Interviewer: The target is a putative pre-16S rRNA nuclease from Actinomycetota, possibly one domain of it: MTRALGVDLGSKRIGLAVSDRSGTIASPLSVLARSKSRRHDLAEIARIARDEEAEVIVVGLPLSMNGEHGAAAKAAVKEADRLATVVDVPVEMHDERLTTVTADRSMIEADMRAPERRKVVDKVAAAIMLQAWLDSRRARGAS

The starting design is a 94-residue minibinder: DDLRRAILAVAEFFKPIYARIVGVPEGDISISLDDDLTLRITADDFSGTFRGPDLSYSQNISPSASPTRRRKVEWLARLQAQEYREIIEEARAQ

Predicted structure:
């Protein structure tokens, strides 16, 4: 049973999701707007991970569909490595190609003018990524 | 007007998610919003109703749906219900 925090490292916003304590179901949690300080952003993630009592942090890895590490993937890896230095729980990365929802974000955001409503997209994306990680972990454990 | 538009925009965001995660063609998913803000999402073998007056939701899914398909629909409906409720509660607090 593992309480996990899912983190979607977007360029403008960071989406957050949490699992239940049994590590079965992911739910959207919140969204952090990027500040001008990467250190501040990572400290906020660490604070939330402590407040939520997360035992693991799962960071989305935005690979291209052919599996190549583009600029976004390389940046996410570097940021996850930095996060690992400021938290006291494991930080893992999860391949987001299986969730496939990120391509639709810009169209939906055009219909949602209030910043708070755009947070829905980011939170849901984090929850979908985290759910995929929980499901894959359960499948590995069952076999 | 703005509230109705926000509810529909989030519902439209969920359509491709249902399509990709459950495997339903996106074109087979319809969305409607009633005057009392009740939102309905309907596909061939499932439907969801998110009721505006009391913020409850219910869903129906074909008895022949696999356990895996049922779990996916139920999970997405819970996520959608959470976001639907937050939109309306935020608007009513203003």
């Amino acid at each position: 049973m593992t309480r996990a925090l899912g983190v979607d490292l977007g360029s403008k916003r960071i989406g957050l999701a949490v699992s239940d304590r049994s590590g079965t179901i992911a739910s959207p949690l919140s969204v952090l707007a990027r500040s001008k300080s990467r250190r501040h952003d990572l400290a906020e993630i660490a604070r939330i991970a402590r407040d939520e009592e997360a035992e693991v942090i799962v960071v989305g890895l935005p690979l291209s569909m052919n599996g190549e590490h583009g600029a976004a993937a390389k940046a996410a890896v570097k940021e996850a490595d930095r996060l690992a230095t400021v938290v006291d729980v494991p930080v893992e990365m999860h391949d987001e190609r299986l969730t496939t929802v990120t391509a639709d974000r810009s169209m939906i955001e055009a219909d949602m003018r209030a910043p708070e409503r755009r947070k829905v997209v980011d939170k849901v994306a984090a929850a979908i990524m985290l759910q995929a990680w929980l499901d894959s972990r359960r499948a590995r454990g069952a076999s | 007007d703005d509230l109705r538009r926000a509810i529909l925009a989030v519902a439209e965001f969920f359509k491709p998610i249902y399509a990709r995660i459950v495997g339903v063609p996106e074109g087979d998913i319809s969305i409607s919003l009633d005057d009392d803000l009740t939102l309905r999402i309907t596909a061939d073998d499932f439907s969801g109703t998110f009721r505006g007056p009391d913020l409850s939701y219910s869903q129906n899914i074909s008895p022949s749906a696999s356990p895996t398909r049922r779990r996916k629909v139920e999970w997405l409906a819970r996520l959608q219900a959470q976001e639907y409720r937050e939109i309306i509660e935020e608007a009513r607090a203003q």

What does the site look like?

Designer: The target's helices offer hydrophobic Val101, Ile108, Val120, Val121, Val124 and Ile128, along with charged Asp104, Glu116, Arg117 and Lys123. A strand contributes Ala26 to Pro28, and a loop Met112 to Ala114. The starting binder has no reliable pose. All structures and outcomes here are computed predictions, not measurements.

Interviewer: What happens with A9S+L79F in the binder?

Designer: Ala9, in the first helix, and Leu79, in the second, have no dependable contacts. Predicted binding is weaker. The pose stays uncertain, leaving no structural explanation.

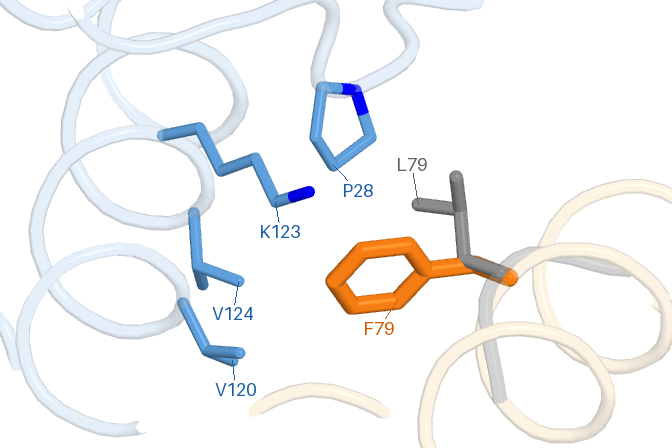
L79F near target Pro28, Val120, Lys123 and Val124, with the old binder overlaid on the new pose, the old side chain gray, the new orange and target residues blue. Dashes in these pictures mark polar contacts in a single prediction; some don't hold up in repeat predictions, and the text doesn't count them.

Interviewer: And A9E+F13K?

Designer: Both positions lie in the binder's first helix, without defined partners. Predicted affinity falls, and again there is no trustworthy pose to interpret.

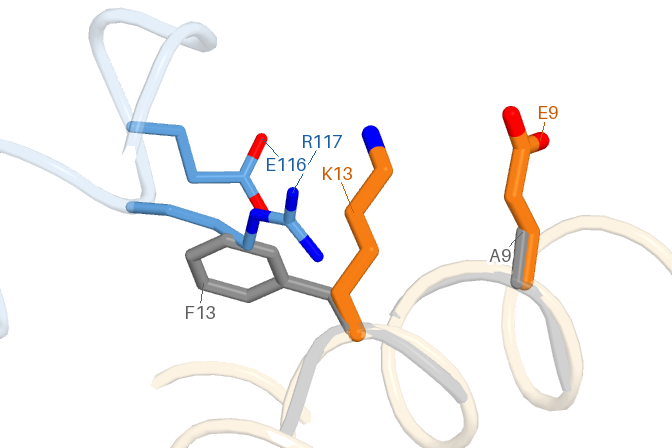
A9E+F13K near target Glu116 and Arg117, with the old binder overlaid on the new pose.

Interviewer: What about E12S+F13L?

Designer: These neighbors in the same helix also lack assignable contacts. Predicted binding is about the same and the placement remains unresolved, so the starting design stays.

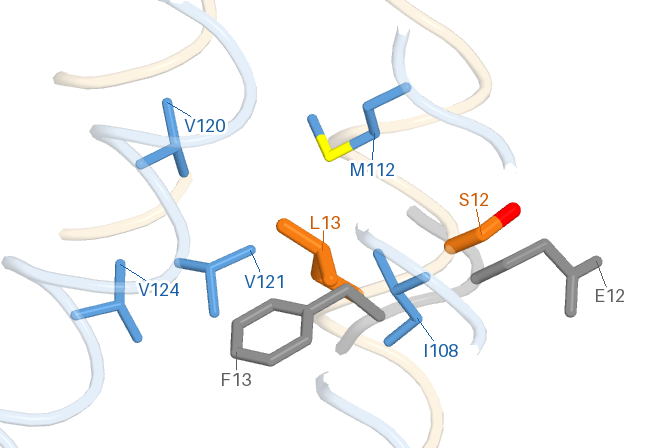
E12S+F13L with target Ile108, Met112, Val120, Val121 and Val124.

Interviewer: What does P16R do?

Designer: Pro16 sits in the binder's first helix, with no established partner. The variant is predicted to bind far more tightly and becomes the best design so far. Arg16 forms a salt bridge with target Asp104 and rests against Ile108. Proline disrupts helices, so its removal may matter as much as the added charge.

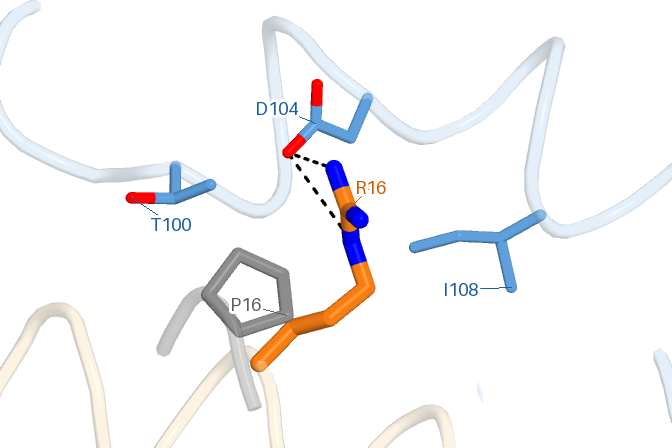
P16R with target Thr100, Asp104 and Ile108.

Interviewer: How does W75F compare with that design?

Designer: Trp75, in the binder's second helix, hydrogen-bonds to the backbone of target Ala26 and touches Ala127, Ile128 and Gln131. Predicted affinity rises, and the substitution is kept. Phe75 retains target Ile128 and Gln131 without the hydrogen bond, so the smaller ring may simply fit better.

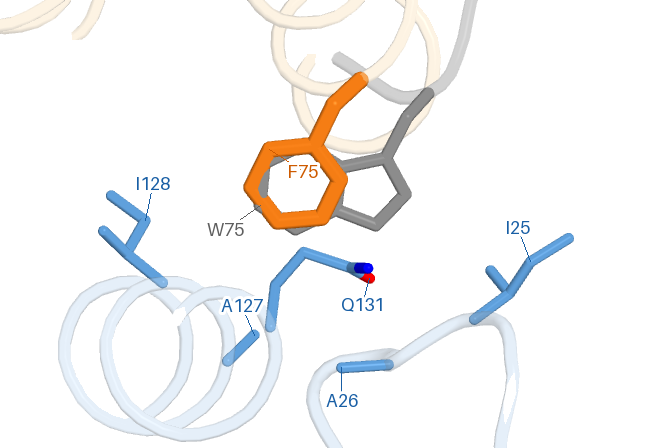
W75F with target Ala26, Ala127, Ile128 and Gln131.

Interviewer: And T68E?

Designer: Thr68 lies in a binder loop with no consistent target contact. The substitution is predicted to be harmless, but brings no gain and is dropped. Glutamate finds no partner either, which probably explains it.

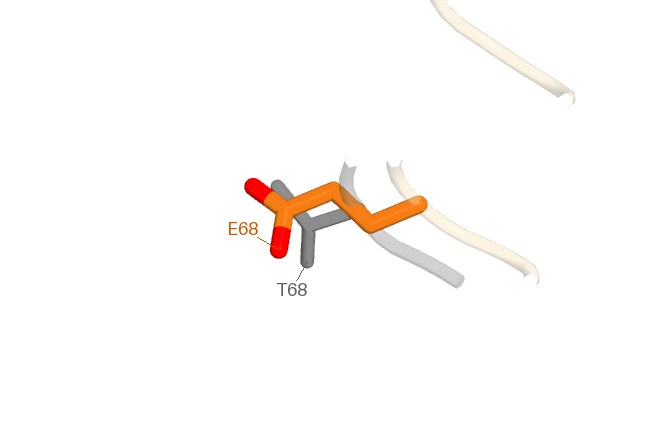
T68E, with no target residue near enough to draw.

Interviewer: What about reversing two charges with R5E+E83R?

Designer: Binder Arg5, in the first helix, is near the similarly charged target Arg113. Glu83, in the second, forms a salt bridge with target Lys123 and touches Val120 and Val124. Predicted binding is much weaker, and the pair is discarded. The pose becomes uncertain. Arg83 might repel target Lys123, though neither substitution is isolated.

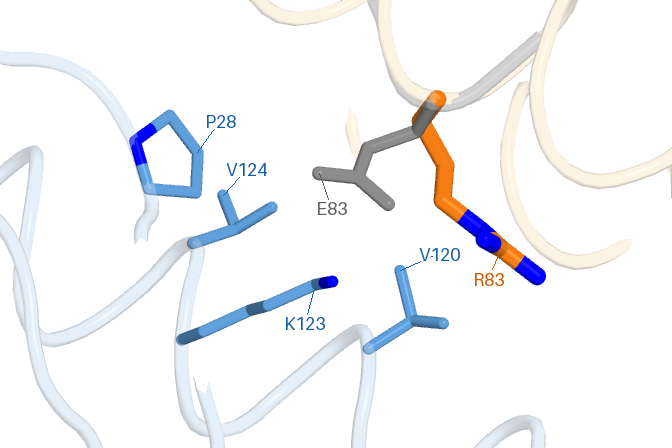
E83R with target Pro28, Val120, Lys123 and Val124.

Interviewer: And A6D+E83M?

Designer: Ala6, in the binder's first helix, touches target Arg117, while Glu83 has those same contacts. This variant is predicted to bind more tightly, and both substitutions carry forward.

Asp6 forms a salt bridge with target Arg117, hydrogen-bonds to the backbone of Arg113 and Ala114, and touches Met112. Met83 lies against target Pro28, Val120, Lys123 and Val124. Binder Asp2, Val10 and Phe13 also gain contacts. An acid plausibly suits the arginine-rich patch and methionine the largely nonpolar one, but their contributions cannot be separated.

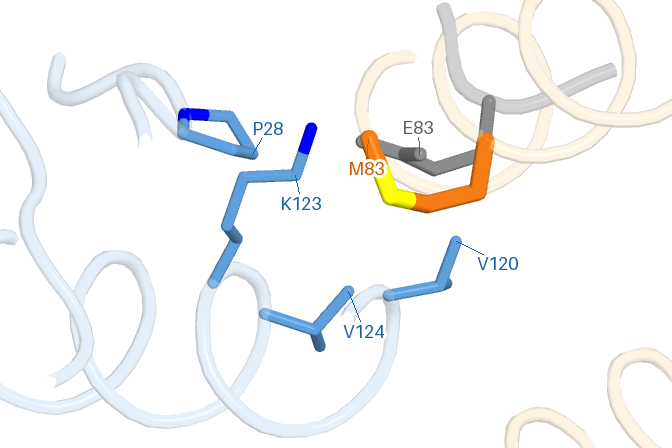
E83M with target Pro28, Val120, Lys123 and Val124.

Interviewer: What does E90D do?

Designer: Glu90, in the binder's second helix, pairs with target Arg117 while touching the negatively charged Glu116. Predicted affinity falls, so glutamate stays. Asp90 keeps both the salt bridge and the nearby like charge, but loses the packing. Binder Arg16 and Met83 also lose touch with target Met107 and Lys123, respectively, suggesting that the shorter chain shifts the fit.

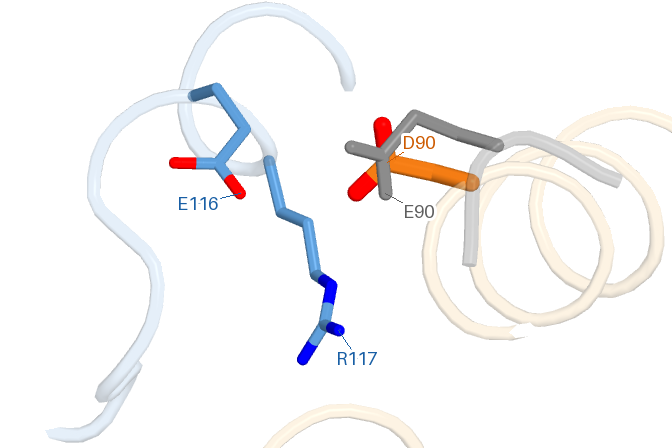
E90D with target Glu116 and Arg117.

Interviewer: How about A9L+A91I?

Designer: Binder Ala9 grazes target Ile108, Asp111 and Met112, and Ala91, in the second helix, grazes target Arg117. The pair is predicted to be harmful. Leu9 now presses on target Asp111 and Met112, and Ile91 on Arg117, but binder Val10 loses target Met112. The added bulk may displace existing packing.

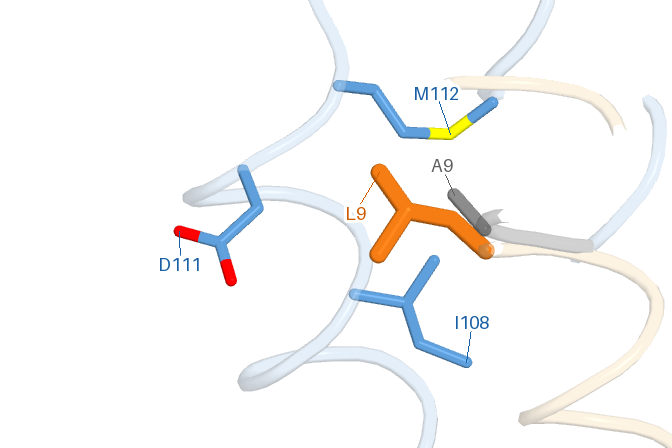
A9L with target Ile108, Asp111 and Met112.

Interviewer: And A9L+E90D?

Designer: Again binder Ala9 starts with only light contact, and Glu90 beside target Glu116 and Arg117. This variant is predicted to bind more weakly. Leu9 meets target Asp111 and Met112, while Asp90 hardly reaches Arg117. Since E90D is unfavorable alone, this says little about leucine.

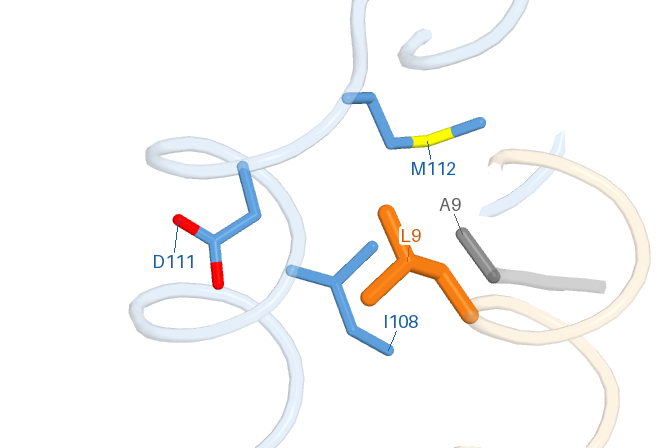
A9L, from A9L+E90D, with target Ile108, Asp111 and Met112.

Interviewer: What about D2E+A9L?

Designer: Asp2, early in the binder's first helix, touches target Arg113, and Ala9 skims the same patch as before. Predicted binding is weaker, and none of these Leu9 variants is kept. Glu2 only brushes the target. Leu9 again meets target Asp111 and Met112, while binder Asp6 loses its backbone hydrogen bonds and Val10 its contact with target Met112. Leucine may be crowding that loop.

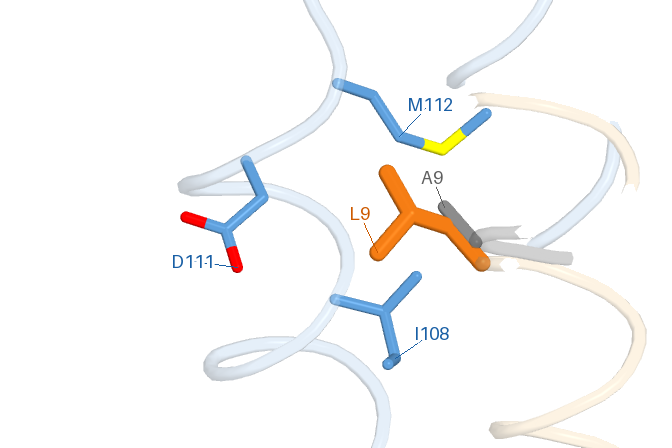
A9L, from D2E+A9L, with target Ile108, Asp111 and Met112.

Interviewer: And D2E alone?

Designer: This lengthens the acid touching target Arg113. Predicted affinity is essentially unchanged, so Asp2 stays. Glu2 preserves that contact, and its neutral outcome points to Leu9 as the liability in the previous pair.

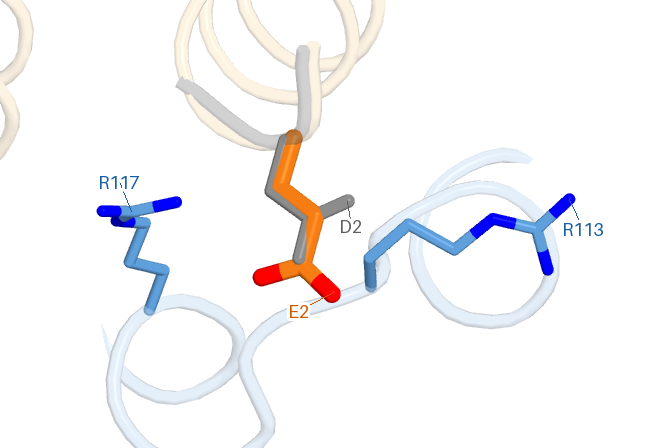
D2E with target Arg113 and Arg117.

Interviewer: What happens with R5K+D6E?

Designer: Binder Arg5 leans on target Arg113, and Asp6 holds the target's loop backbone and Arg117. Predicted binding holds steady, and the pair is not adopted. Lys5 has no lasting contact, while Glu6 keeps the salt bridge but not the hydrogen bonds. Reduced repulsion from target Arg113 might offset that loss.

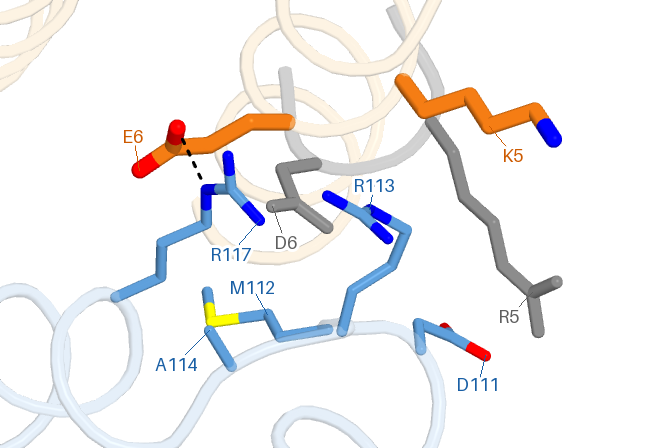
R5K+D6E with target Asp111, Met112, Arg113, Ala114 and Arg117.

Interviewer: What about F13L by itself?

Designer: Binder Phe13 now touches target Val101, Asp104, Arg105, Ile108, Val121 and Val124. Predicted affinity falls, so the ring stays. Leucine retains only target Asp104, Ile108 and Val121, and probably cannot fill the same space. The earlier pair containing F13L may have looked neutral because there was no settled interface to disturb.

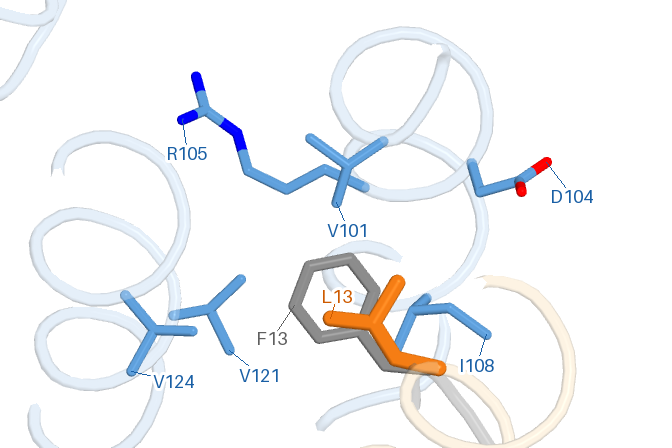
F13L with target Val101, Asp104, Arg105, Ile108, Val121 and Val124.

Interviewer: And D6E+R16Q?

Designer: Binder Asp6 engages the target's loop and Arg117, while Arg16 now rests on target Asp104 and Met107 without its earlier salt bridge. Predicted binding is about the same, and the best design so far stands. Glu6 touches only target Glu116, and Gln16 scarcely reaches Met107. The contacts do not explain this tolerance, though it fits the idea that removing proline was much of the benefit of P16R.

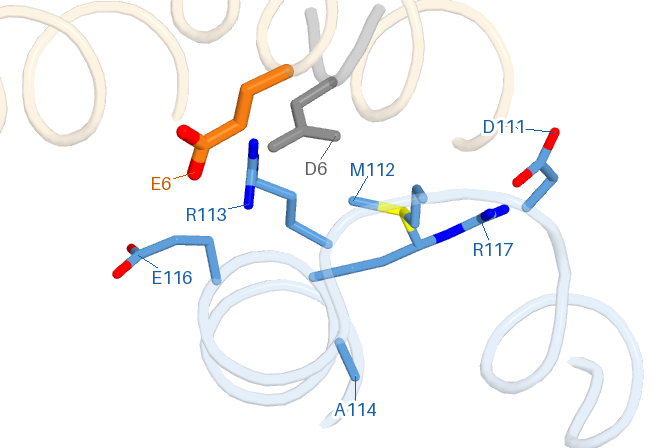
D6E with target Met112, Arg113, Ala114, Glu116 and Arg117.

Interviewer: What does R71P+L79V do?

Designer: In the binder's second helix, Arg71 is near target Arg138, and Leu79 touches target Pro28 and Ala127. Predicted binding is stronger, and both are kept. Pro71 has no regular target contact, and Val79 sits against target Pro28 and Val124. Binder Val10 and Ile87 gain target Val120, and Arg78 gains target Ile25. Less repulsion, closer seating or both could be responsible.

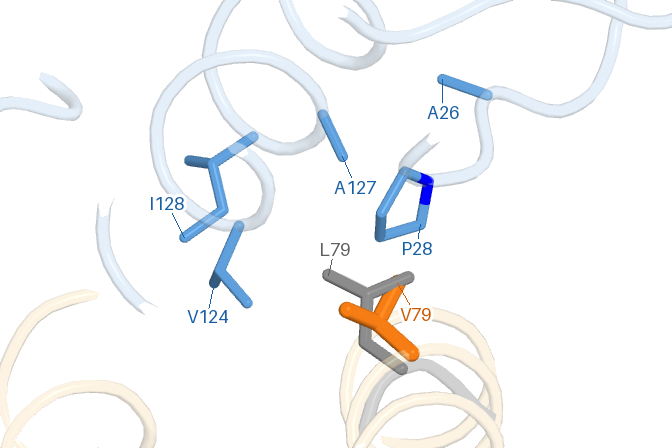
L79V with target Ala26, Pro28, Val124, Ala127 and Ile128.

Interviewer: How about L76F+R78K, in that same helix?

Designer: Binder Leu76 touches target Ile128. Arg78 lies on target Ile25 and hydrogen-bonds to Ser27 and the Ala26 backbone. Predicted affinity falls sharply, and the pair is dropped. Both replacements make only glancing contact, and binder Ile21 loses target Ile128. Lysine may not reproduce arginine's hydrogen bonding, and the ring may fit poorly, but either could dominate.

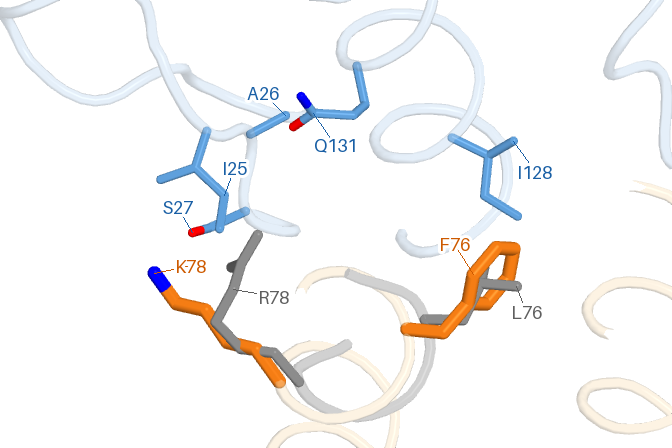
L76F+R78K with target Ile25, Ala26, Ser27, Ile128 and Gln131.

Interviewer: And F14Y+I17T?

Designer: In the binder's first helix, Phe14 touches target Val124, and Ile17 touches target Val101 and Ile128. The variant is predicted to bind far more weakly. Tyr14 makes no stable contact and Thr17 keeps only target Ile128, while binder Val10, Phe13 and Ile21 also lose packing. Both substitutions add hydroxyls, which are probably costly to bury here.

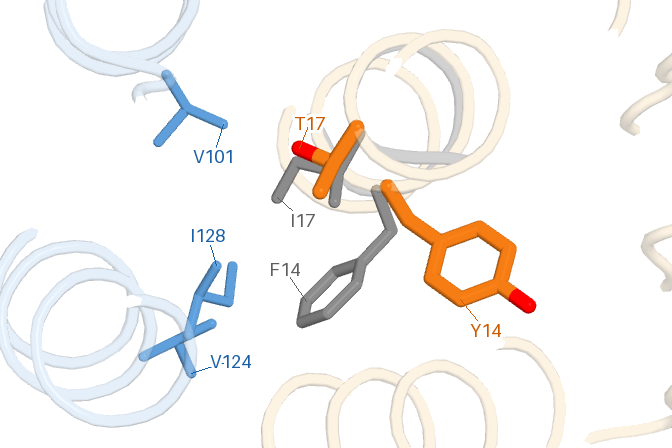
F14Y+I17T with target Val101, Val124 and Ile128.

Interviewer: Which design is best overall?

Designer: The one carrying A6D+P16R+R71P+W75F+L79V+E83M. It has a confidently modelled interface and is predicted to bind far more tightly than the start: DDLRRDILAVAEFFKRIYARIVGVPEGDISISLDDDLTLRITADDFSGTFRGPDLSYSQNISPSASPTRRPKVEFLARVQAQMYREIIEEARAQ

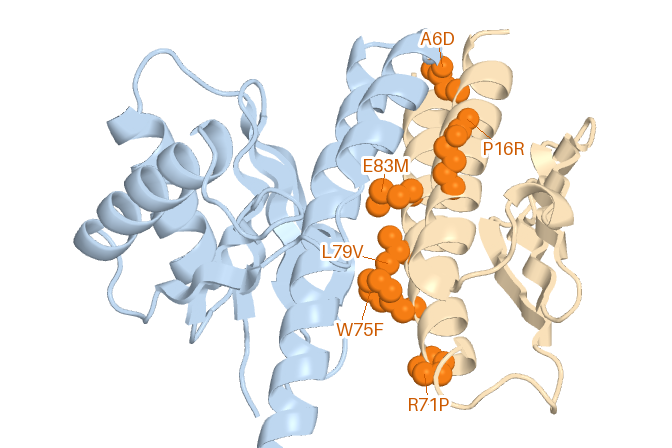
The final complex, with the target pale blue, the binder pale orange and side chains that differ from the start as orange spheres.

Interviewer: What does this target want from a binder?

Designer: The predictions favor two helices covering the target's valines, Ile108, Ile128 and Pro28 with nonpolar side chains. On the binder, that means aromatic Phe13, supported by Val10, Phe14, Ile17 and Ile21, then phenylalanine over tryptophan at 75, alongside Leu76, Val79 and Met83.

Around that core, they favor an acid at binder position 6 near target Arg117, Arg78 hydrogen-bonding to the target's strand, and glutamate over aspartate at 90. Binder Arg20 and Glu86 form modelled salt bridges with target Asp104 and Lys123, though neither is varied.

They disfavor proline at binder position 16, leucine's bulk at 9 and losing the ring at 13. On the evidence of paired substitutions only, they also argue against hydroxyls at 14 and 17, Phe76 with Lys78, and Glu5 with Arg83.